# Side-chain swaps in a nanobody against Serratia acyl carrier protein

The nanobody covers a largely helical surface toward the C-terminal end of Serratia acyl carrier protein, where basic side chains give way to a more hydrophobic stretch. All structures and binding outcomes here are computer predictions rather than measurements.

Target sequence: MQDKINEILMSCLYCDKHAIAPDKNLFIDLLVDSLALAEIIFSTSECFGFEFTEDDIDMISTVKSLYRIVASKEISMQYIDQI

Starting nanobody: QVQLVESGGGSVQAGGSLRLSCAASGSTLDDYVLAWFRQAPGKGREGVAVILVGAFYRDAVKGRFTISQDNAKNTLYLQMNSLKPEDTAMYYCAAREIGGSFGSGRIDEDFDYWGQGTQVTVSS

In silico complex, binder last:
């Protein structure tokens, strides 16, 4: 999961993997603008098979926040039948 | 590595309430997917509730149980209301890393860190 997200970020931001760390803020540290954010959201949605809600988008801040959003969606899709 | 210790189990009459606690040490809980599992005698271990950002519940406990975490106290909770005899089980808190794999098997196989359990007994 994290490796796929990091590849999306590297592709959208033209950076190497060493620039990507969980505590890095997408807007402040990685300088994501509205166009790059839309590309990240779209690519993440396509890769993992879910759609971001407005609440999800509001939670985006650090790289870790994106990991948490994706993991939460995967829980909903994969664990719901077993809970 | 996180260590987990459950407490708060006990015996209660049907319709009663209990709050389970799971104290964590060694790591902060916000780096983990957290869950409560339960196992009744002679039965398989089943997921009760999972929390990461949002909370997810087994149908049999929806509306009666609430999973929550207090990151300041590094503690996971399960508030259990309107308890039924069928809720009688050993309850376990469990954690897995956010970046871990989501397997195709049973949910409990995806969780690496486990407490020793706390018994809940609900009498009619």
């Amino acid at each position: 999961m994290q490796d796929k997200i990091n590849e999306i970020l590297m592709s959208c931001l033209y950076c190497d993997k060493h620039a990507i760390a969980p505590d890095k803020n997408l807007f402040i540290d990685l300088l994501v603008d509205s166009l790059a954010l839309a590309e990240i959201i779209f690519s993440t949605s396509e890769c993992f098979g879910f759609e971001f809600t407005e609440d999800d988008i509001d939670m985006i801040s650090t790289v870790k926040s994106l990991y948490r959003i994706v993991a939460s969606k995967e829980i909903s899709m994969q664990y719901i039948d077993q809970i | 590595q996180v260590q987990l210790v459950e407490s708060g189990g006990g015996s209660v009459q049907a319709g009663g309430s209990l709050r389970l606690s799971c104290a964590a040490s060694g790591s902060t809980l916000d780096d983990y997917v957290l869950a409560w599992f339960r196992q009744a005698p002679g039965k398989g271990r089943e997921g009760v509730a999972v929390i990461l950002v949002g909370a997810f519940y087994r149908d049999a406990v929806k509306g009666r149980f609430t999973i929550s975490q207090d990151n300041a106290k590094n503690t996971l909770y399960l508030q259990m209301n309107s308890l039924k005899p069928e809720d009688t089980a050993m309850y376990y808190c469990a954690a897995r890393e956010i970046g871990g794999s989501f397997g195709s098997g049973r949910i409990d196989e995806d969780f690496d860190y486990w407490g020793q359990g706390t018994q809940v007994t609900v009498s009619s």

Residues are numbered sequentially along each chain, not by an antibody scheme. In the starting model, CDR1 pairs with the target's Lys64, CDR2 lies along the target from Arg68 to Ile83, and CDR3 gathers around the target's Tyr79. Each variant is made from, and compared with, the best design so far, called the reference. Swaps are always in the binder, and residues belong to the binder unless marked as the target's.

1. F111A is predicted to bind far worse. Phe111 in CDR3 packs against the target's Tyr79, and with alanine in its place the model finds no reliable docking arrangement. A methyl group probably cannot replace the ring's support for that tyrosine. The starting design remains the reference.

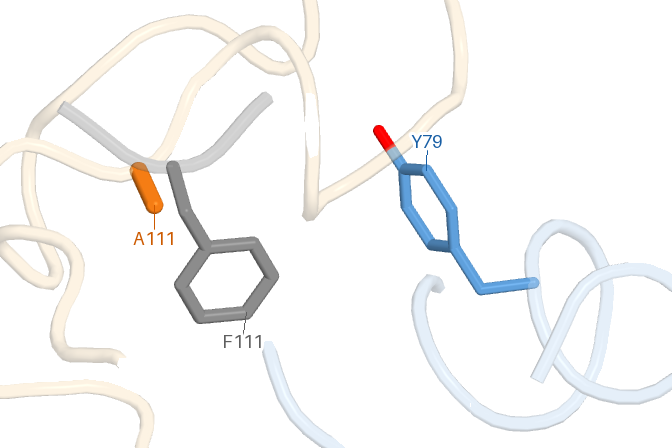
F111A beside the target's Tyr79, with the old side chain in gray, the new one in orange and target residues in blue. In every panel, a dashed line is a polar contact in that particular model; the discussion ignores those that don't recur across predictions.

2. With R58I/F111L, predicted affinity falls. Ile58 in CDR2 still rests on the target's Ile83 but cannot make the arginine's hydrogen bond to the backbone of target Gln82. Leu111 makes no lasting target contact, and Arg96 loses its hydrogen bond to the target's Tyr79. Either swap could be responsible, and neither is kept.

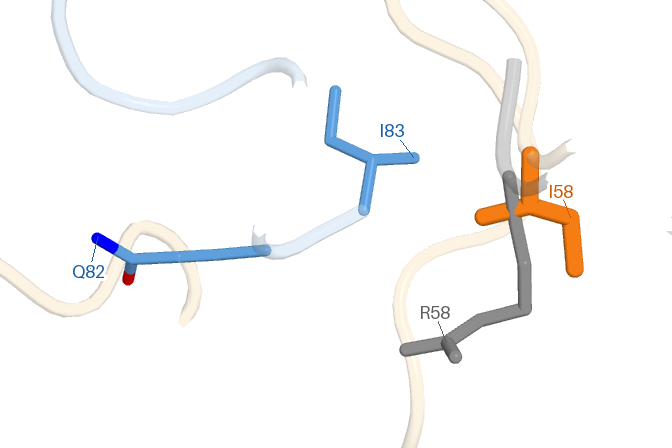
R58I with the target's Gln82 and Ile83.

3. G103T is predicted to be tolerated, with little change in binding. Neither glycine nor threonine holds a contact with the target from this CDR3 position, which may explain the indifference, although Phe56 slips off the target's Ile75. The reference keeps its glycine.

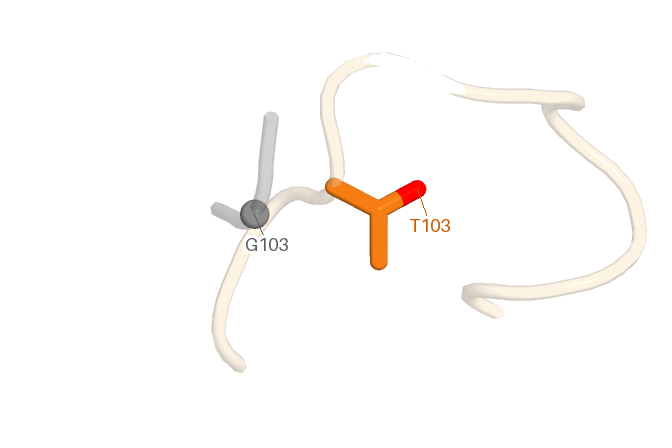
G103T, with no target residue near enough to be drawn.

4. D30Q leaves predicted affinity about level. Asp30 in CDR1 forms a salt bridge with the target's Lys64 and a backbone hydrogen bond to target Arg68, and neutral glutamine retains only the latter. This salt bridge seems dispensable here, perhaps because Asp31 also pairs with the lysine. The reference is unchanged.

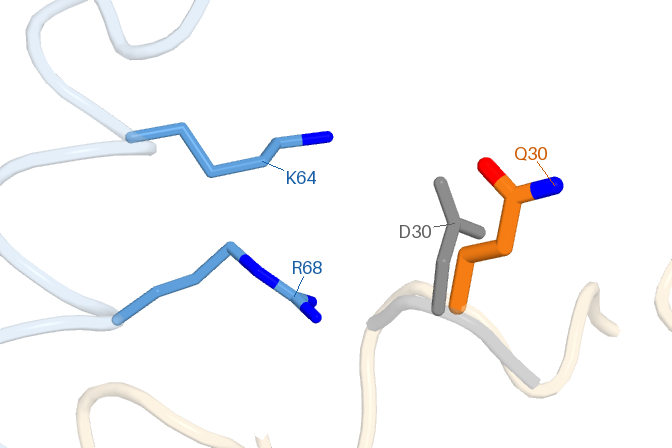
D30Q with the target's Lys64 and Arg68.

5. G103S/D110N is predicted to boost binding greatly. Ser103 only grazes the target's Tyr79, while Asn110 in CDR3 keeps the aspartate's hydrogen bond to that residue but not its packing. Elsewhere, Asp30 gains a salt bridge to target Arg68, Phe56 reaches target Ile80, and Gly99 bonds backbone to backbone with target Gln2. Val33 and Leu52 leave target Ile75. Removing a charge or restricting the loop may let the binder settle differently, but the two effects cannot be separated. This variant becomes the reference.

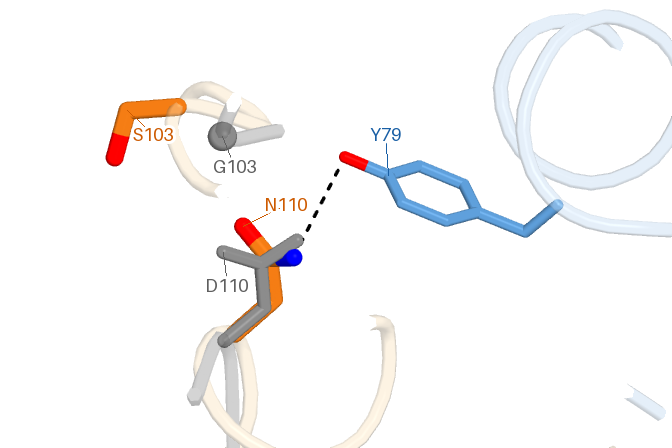
D110N and G103S with the target's Tyr79.

6. With I98V/I107L, the modelled interface improves. In CDR3, Val98 retains the isoleucine's packing on the target's Tyr67 and Arg68 while giving up target Lys64. Leu107, like its predecessor, packs against the target's Tyr79, Gln82 and Ile83 and makes a backbone hydrogen bond to that glutamine. Such similar contacts do not explain the gain or assign it to either swap. Both are carried forward.

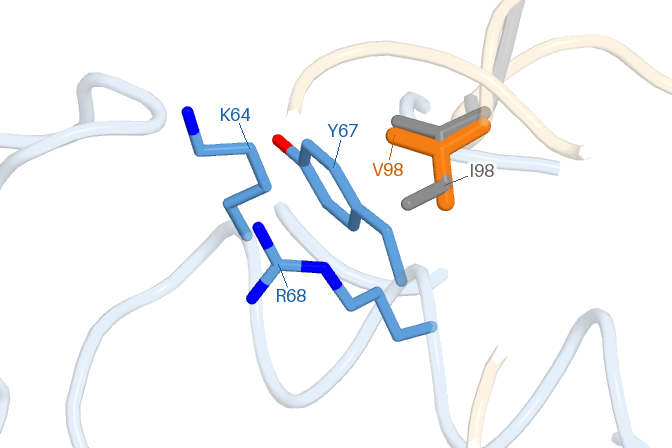
I98V with the target's Lys64, Tyr67 and Arg68.

7. S101Y is predicted to diminish binding. Ser101 in CDR3 forms a hydrogen bond to the backbone of the target's Met1, whereas tyrosine merely lies against that residue. A short hydroxyl side chain appears better suited to this exposed chain end than a bulky ring, and serine stays.

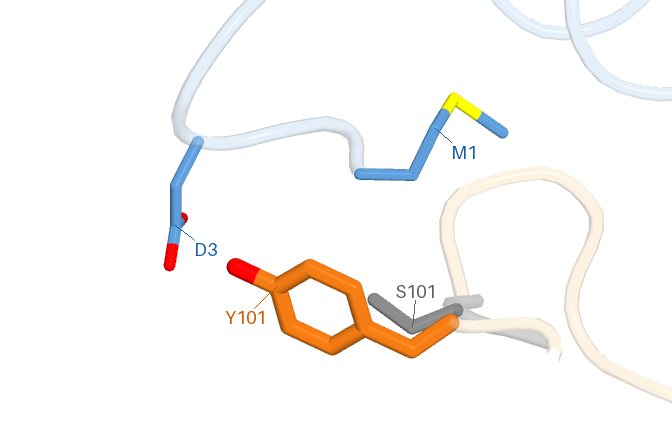
S101Y near the target's Met1 and Asp3.

8. V98W/G99Q is predicted to bind worse. Tryptophan extends the valine's packing to the target's Lys64 and Ala71, but Gln99 loses the glycine's backbone hydrogen bond to target Gln2. Asp30 also loses its salt bridges to the target's Lys64 and Arg68. The added bulk plausibly displaces these polar contacts, and the pair is discarded.

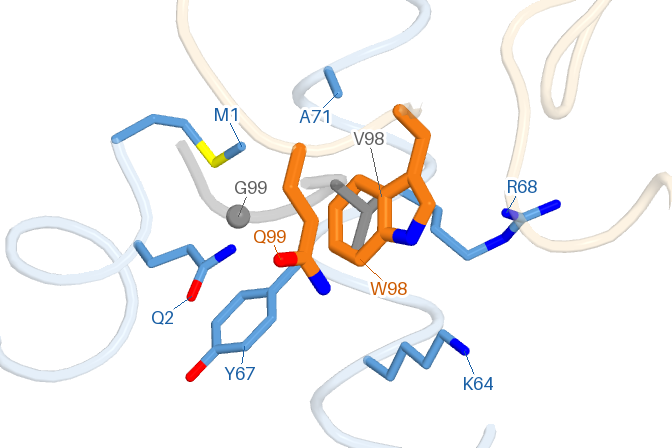
V98W and G99Q with the target's Met1, Gln2, Lys64, Tyr67, Arg68 and Ala71.

9. With Y57W/F102I, predicted affinity falls sharply. In the reference, Tyr57 in CDR2 scarcely meets the target's Ile83, while Phe102 in CDR3 spreads across target Ala71, Glu74, Ile75 and Tyr79. The variant has no dependable modelled placement, so its contacts cannot be read. Losing the broad phenyl ring is the likelier cause, though the tryptophan may contribute. The reference stands.

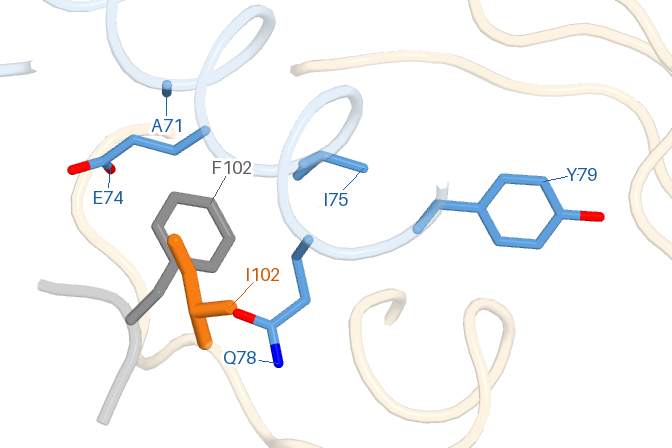
F102I with the target's Ala71, Glu74, Ile75, Gln78 and Tyr79.

10. V98M/S101V is predicted to be very damaging. Methionine packs on the target's Tyr67 and Arg68 just as valine does. Val101, having no hydroxyl, loses the hydrogen bond to target Met1, and Phe56 comes away from target Ile75 and Ile80. The result fits a preference for serine at 101, without clearing the methionine. Neither swap is kept.

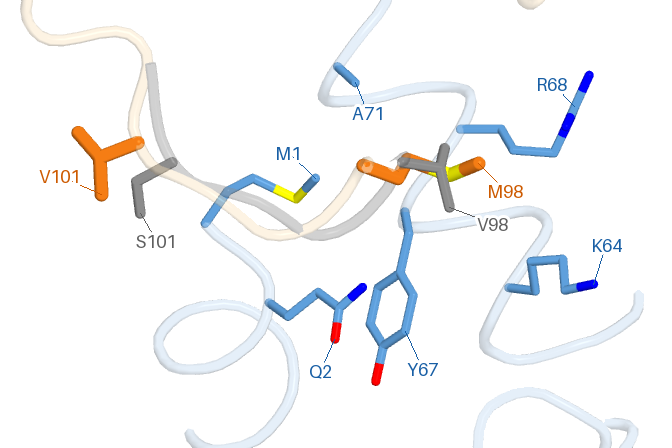
V98M and S101V with the target's Met1, Gln2, Lys64, Tyr67, Arg68 and Ala71.

11. L52R is predicted to bind much worse. Leu52 in CDR2 sits against the target's Arg68, Ala71 and Ser72, and the arginine variant cannot be docked with confidence. A long, positive side chain probably suits neither the close approach to the helix nor the charge of target Arg68. The swap is rejected.

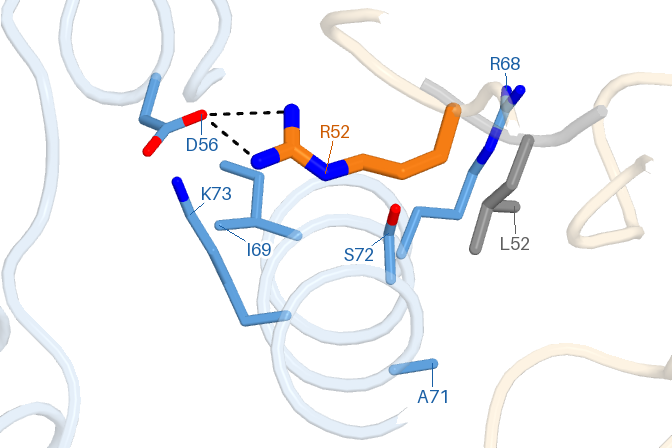
L52R with the target's Asp56, Arg68, Ile69, Ala71, Ser72 and Lys73.

12. With D31G/V53I, the modelled interface deteriorates. Glycine removes Asp31's salt bridge to the target's Lys64, and Asp30 loses its own to target Arg68. Ile53 in CDR2 keeps the valine's contacts with target Met59, Arg68 and Ser72 and adds target Ile69. The extra packing may fail to repay the lost charge pairing, or may itself crowd the site. The reference is retained.

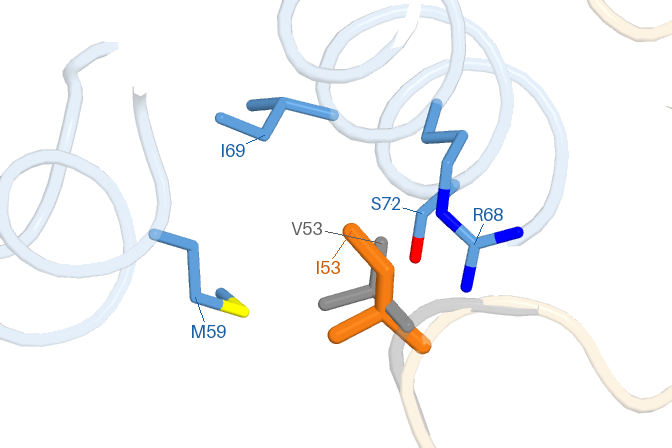
V53I with the target's Met59, Arg68, Ile69 and Ser72.

13. L52V is predicted to be advantageous. Valine keeps the leucine's packing on the target's Arg68 and Ser72 but no longer reaches target Ala71. Since no contact is gained, the benefit may come from a shorter side chain fitting more easily against the helix, consistent with the poor result for arginine. This variant becomes the reference.

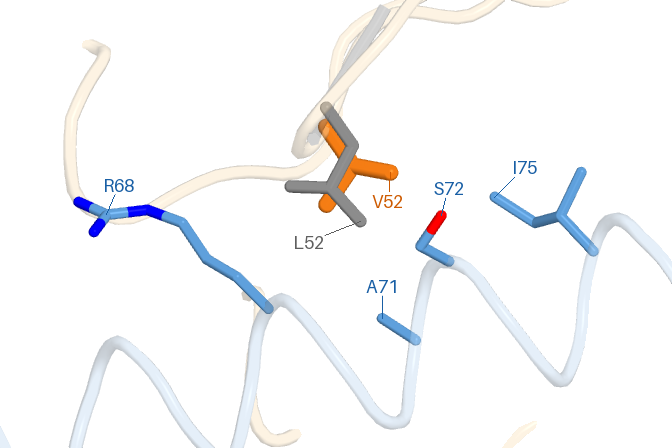
L52V with the target's Arg68, Ala71, Ser72 and Ile75.

14. G100R/L107S is predicted to diminish binding severely. Arg100 in CDR3, like glycine, only brushes the target's Met1. Ser107 loses the leucine's whole hold on target Tyr79, Gln82 and Ile83. Phe56 also leaves target Ile83, and Arg58 loses its bond to target Gln82. Removing hydrophobic bulk at 107 probably loosens this end of the interface, though the arginine is not tested alone. Both swaps are dropped.

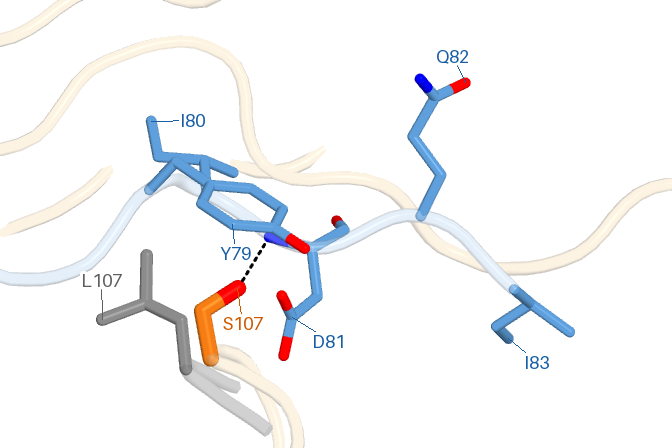
L107S with the target's Tyr79, Ile80, Asp81, Gln82 and Ile83.

15. With V52L/R58E, predicted affinity falls steeply. Leucine regains the target's Ala71 and adds a backbone hydrogen bond to target Arg68, but it is already the less favored residue at 52. Glu58 cannot donate the arginine's hydrogen bond to the backbone of target Gln82 and hardly contacts target Ile83. Placing a negative charge by the target's C-terminus plausibly deepens the loss. The reference stays as it is.

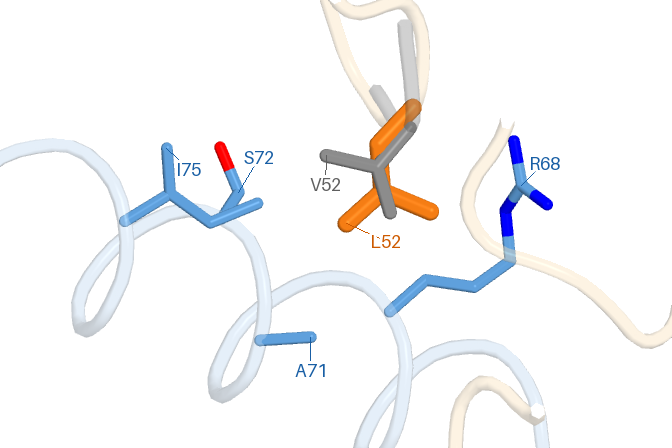
V52L with the target's Arg68, Ala71, Ser72 and Ile75.

16. V52L/V98I is predicted to bind worse. Both swaps restore starting residues. Leu52 again reaches the target's Ala71, while Ile98 packs on target Lys64, Tyr67 and Arg68, as Val98 does in the current reference. The leucine could account for the decline by itself, so little is learned about position 98. Both valines stay.

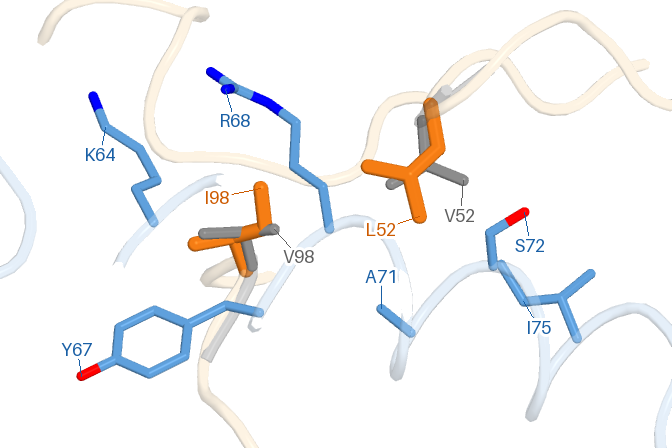
V98I and V52L with the target's Lys64, Tyr67, Arg68, Ala71, Ser72 and Ile75.

17. With F56T/F102R, the modelled interface deteriorates greatly. Phe56 in CDR2 spans the target's Ile75, Ser76, Ile80 and Ile83, of which threonine reaches only the last. Arg102 abandons the phenylalanine's broad packing and just skims target Tyr79. Smaller or charged side chains appear to cover this hydrophobic stretch poorly, although each swap's share is unknown. The pair is rejected.

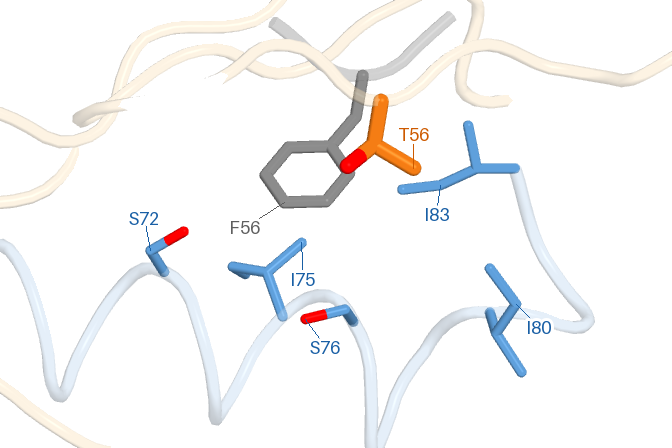
F56T with the target's Ser72, Ile75, Ser76, Ile80 and Ile83.

18. R58F/N110E is predicted to be damaging. Phe58 packs on the target's Ile80 and Ile83 but forfeits the hydrogen bond to target Gln82. Glu110 still bonds to target Tyr79, while restoring a negative charge at this position. Ser104 loses its backbone bond to that tyrosine, and Asp30 its salt bridge to target Lys64. The missing hydrogen bond at 58 or the added charge could each matter, and neither swap is adopted.

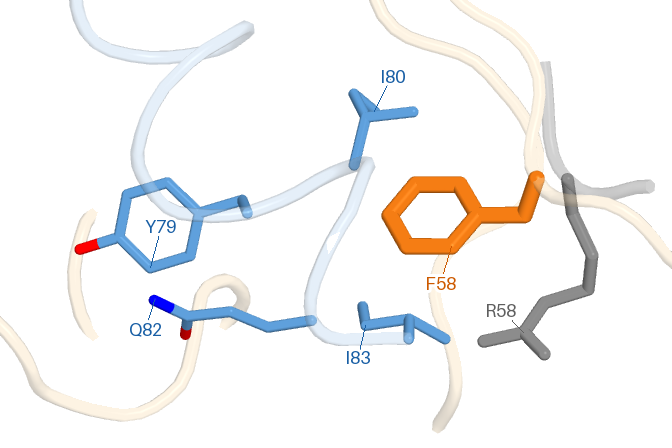
R58F with the target's Tyr79, Ile80, Gln82 and Ile83.

The best design overall is variant 13, which carries L52V/I98V/G103S/I107L/D110N. It is predicted to bind far better than the starting nanobody, and its interface is modelled with confidence.

Final nanobody: QVQLVESGGGSVQAGGSLRLSCAASGSTLDDYVLAWFRQAPGKGREGVAVIVVGAFYRDAVKGRFTISQDNAKNTLYLQMNSLKPEDTAMYYCAAREVGGSFSSGRLDENFDYWGQGTQVTVSS

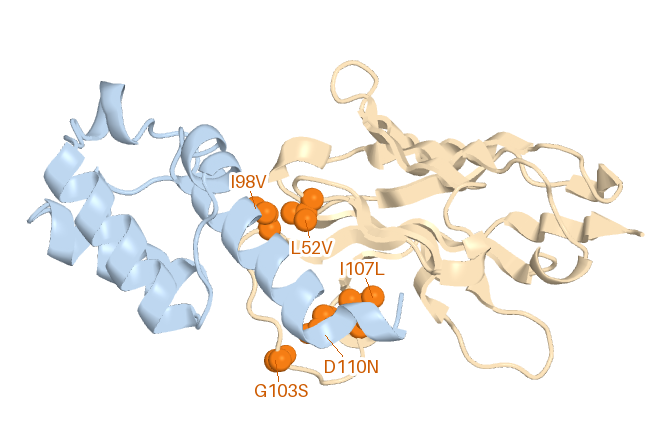
The whole final complex, with the target in pale blue, the binder in pale orange and side chains that differ from the start as orange spheres.

The predictions favor a binder that covers the target's hydrophobic stretch from Ile75 to Ile83 with large nonpolar side chains: phenylalanine at binder positions 56 and 102, and leucine at 107. Phe111 also appears important, judging from the starting design, although it has no steady target contact in the final model. Against the helix around the target's Arg68, compact side chains are preferred, with valine at binder positions 52, 53 and 98. Only at 52 is that preference shown by a swap made alone.

Around this core, the predictions favor Arg58 bonding to the backbone of target Gln82, Ser101 and Gly99 meeting the target's N-terminus, and neutral Asn110, introduced together with Ser103, beside target Tyr79. Asp30 and Asp31 complement the target's Lys64 and Arg68, though the charge at 30 is dispensable in the starting design. The changes to avoid are shrinking the large hydrophobic residues or making them polar, putting a long positive side chain at 52, and trading hydrogen bonds or salt bridges for bulk. Several variants that reach more target residues are predicted to bind worse, so fit appears to matter more than reach.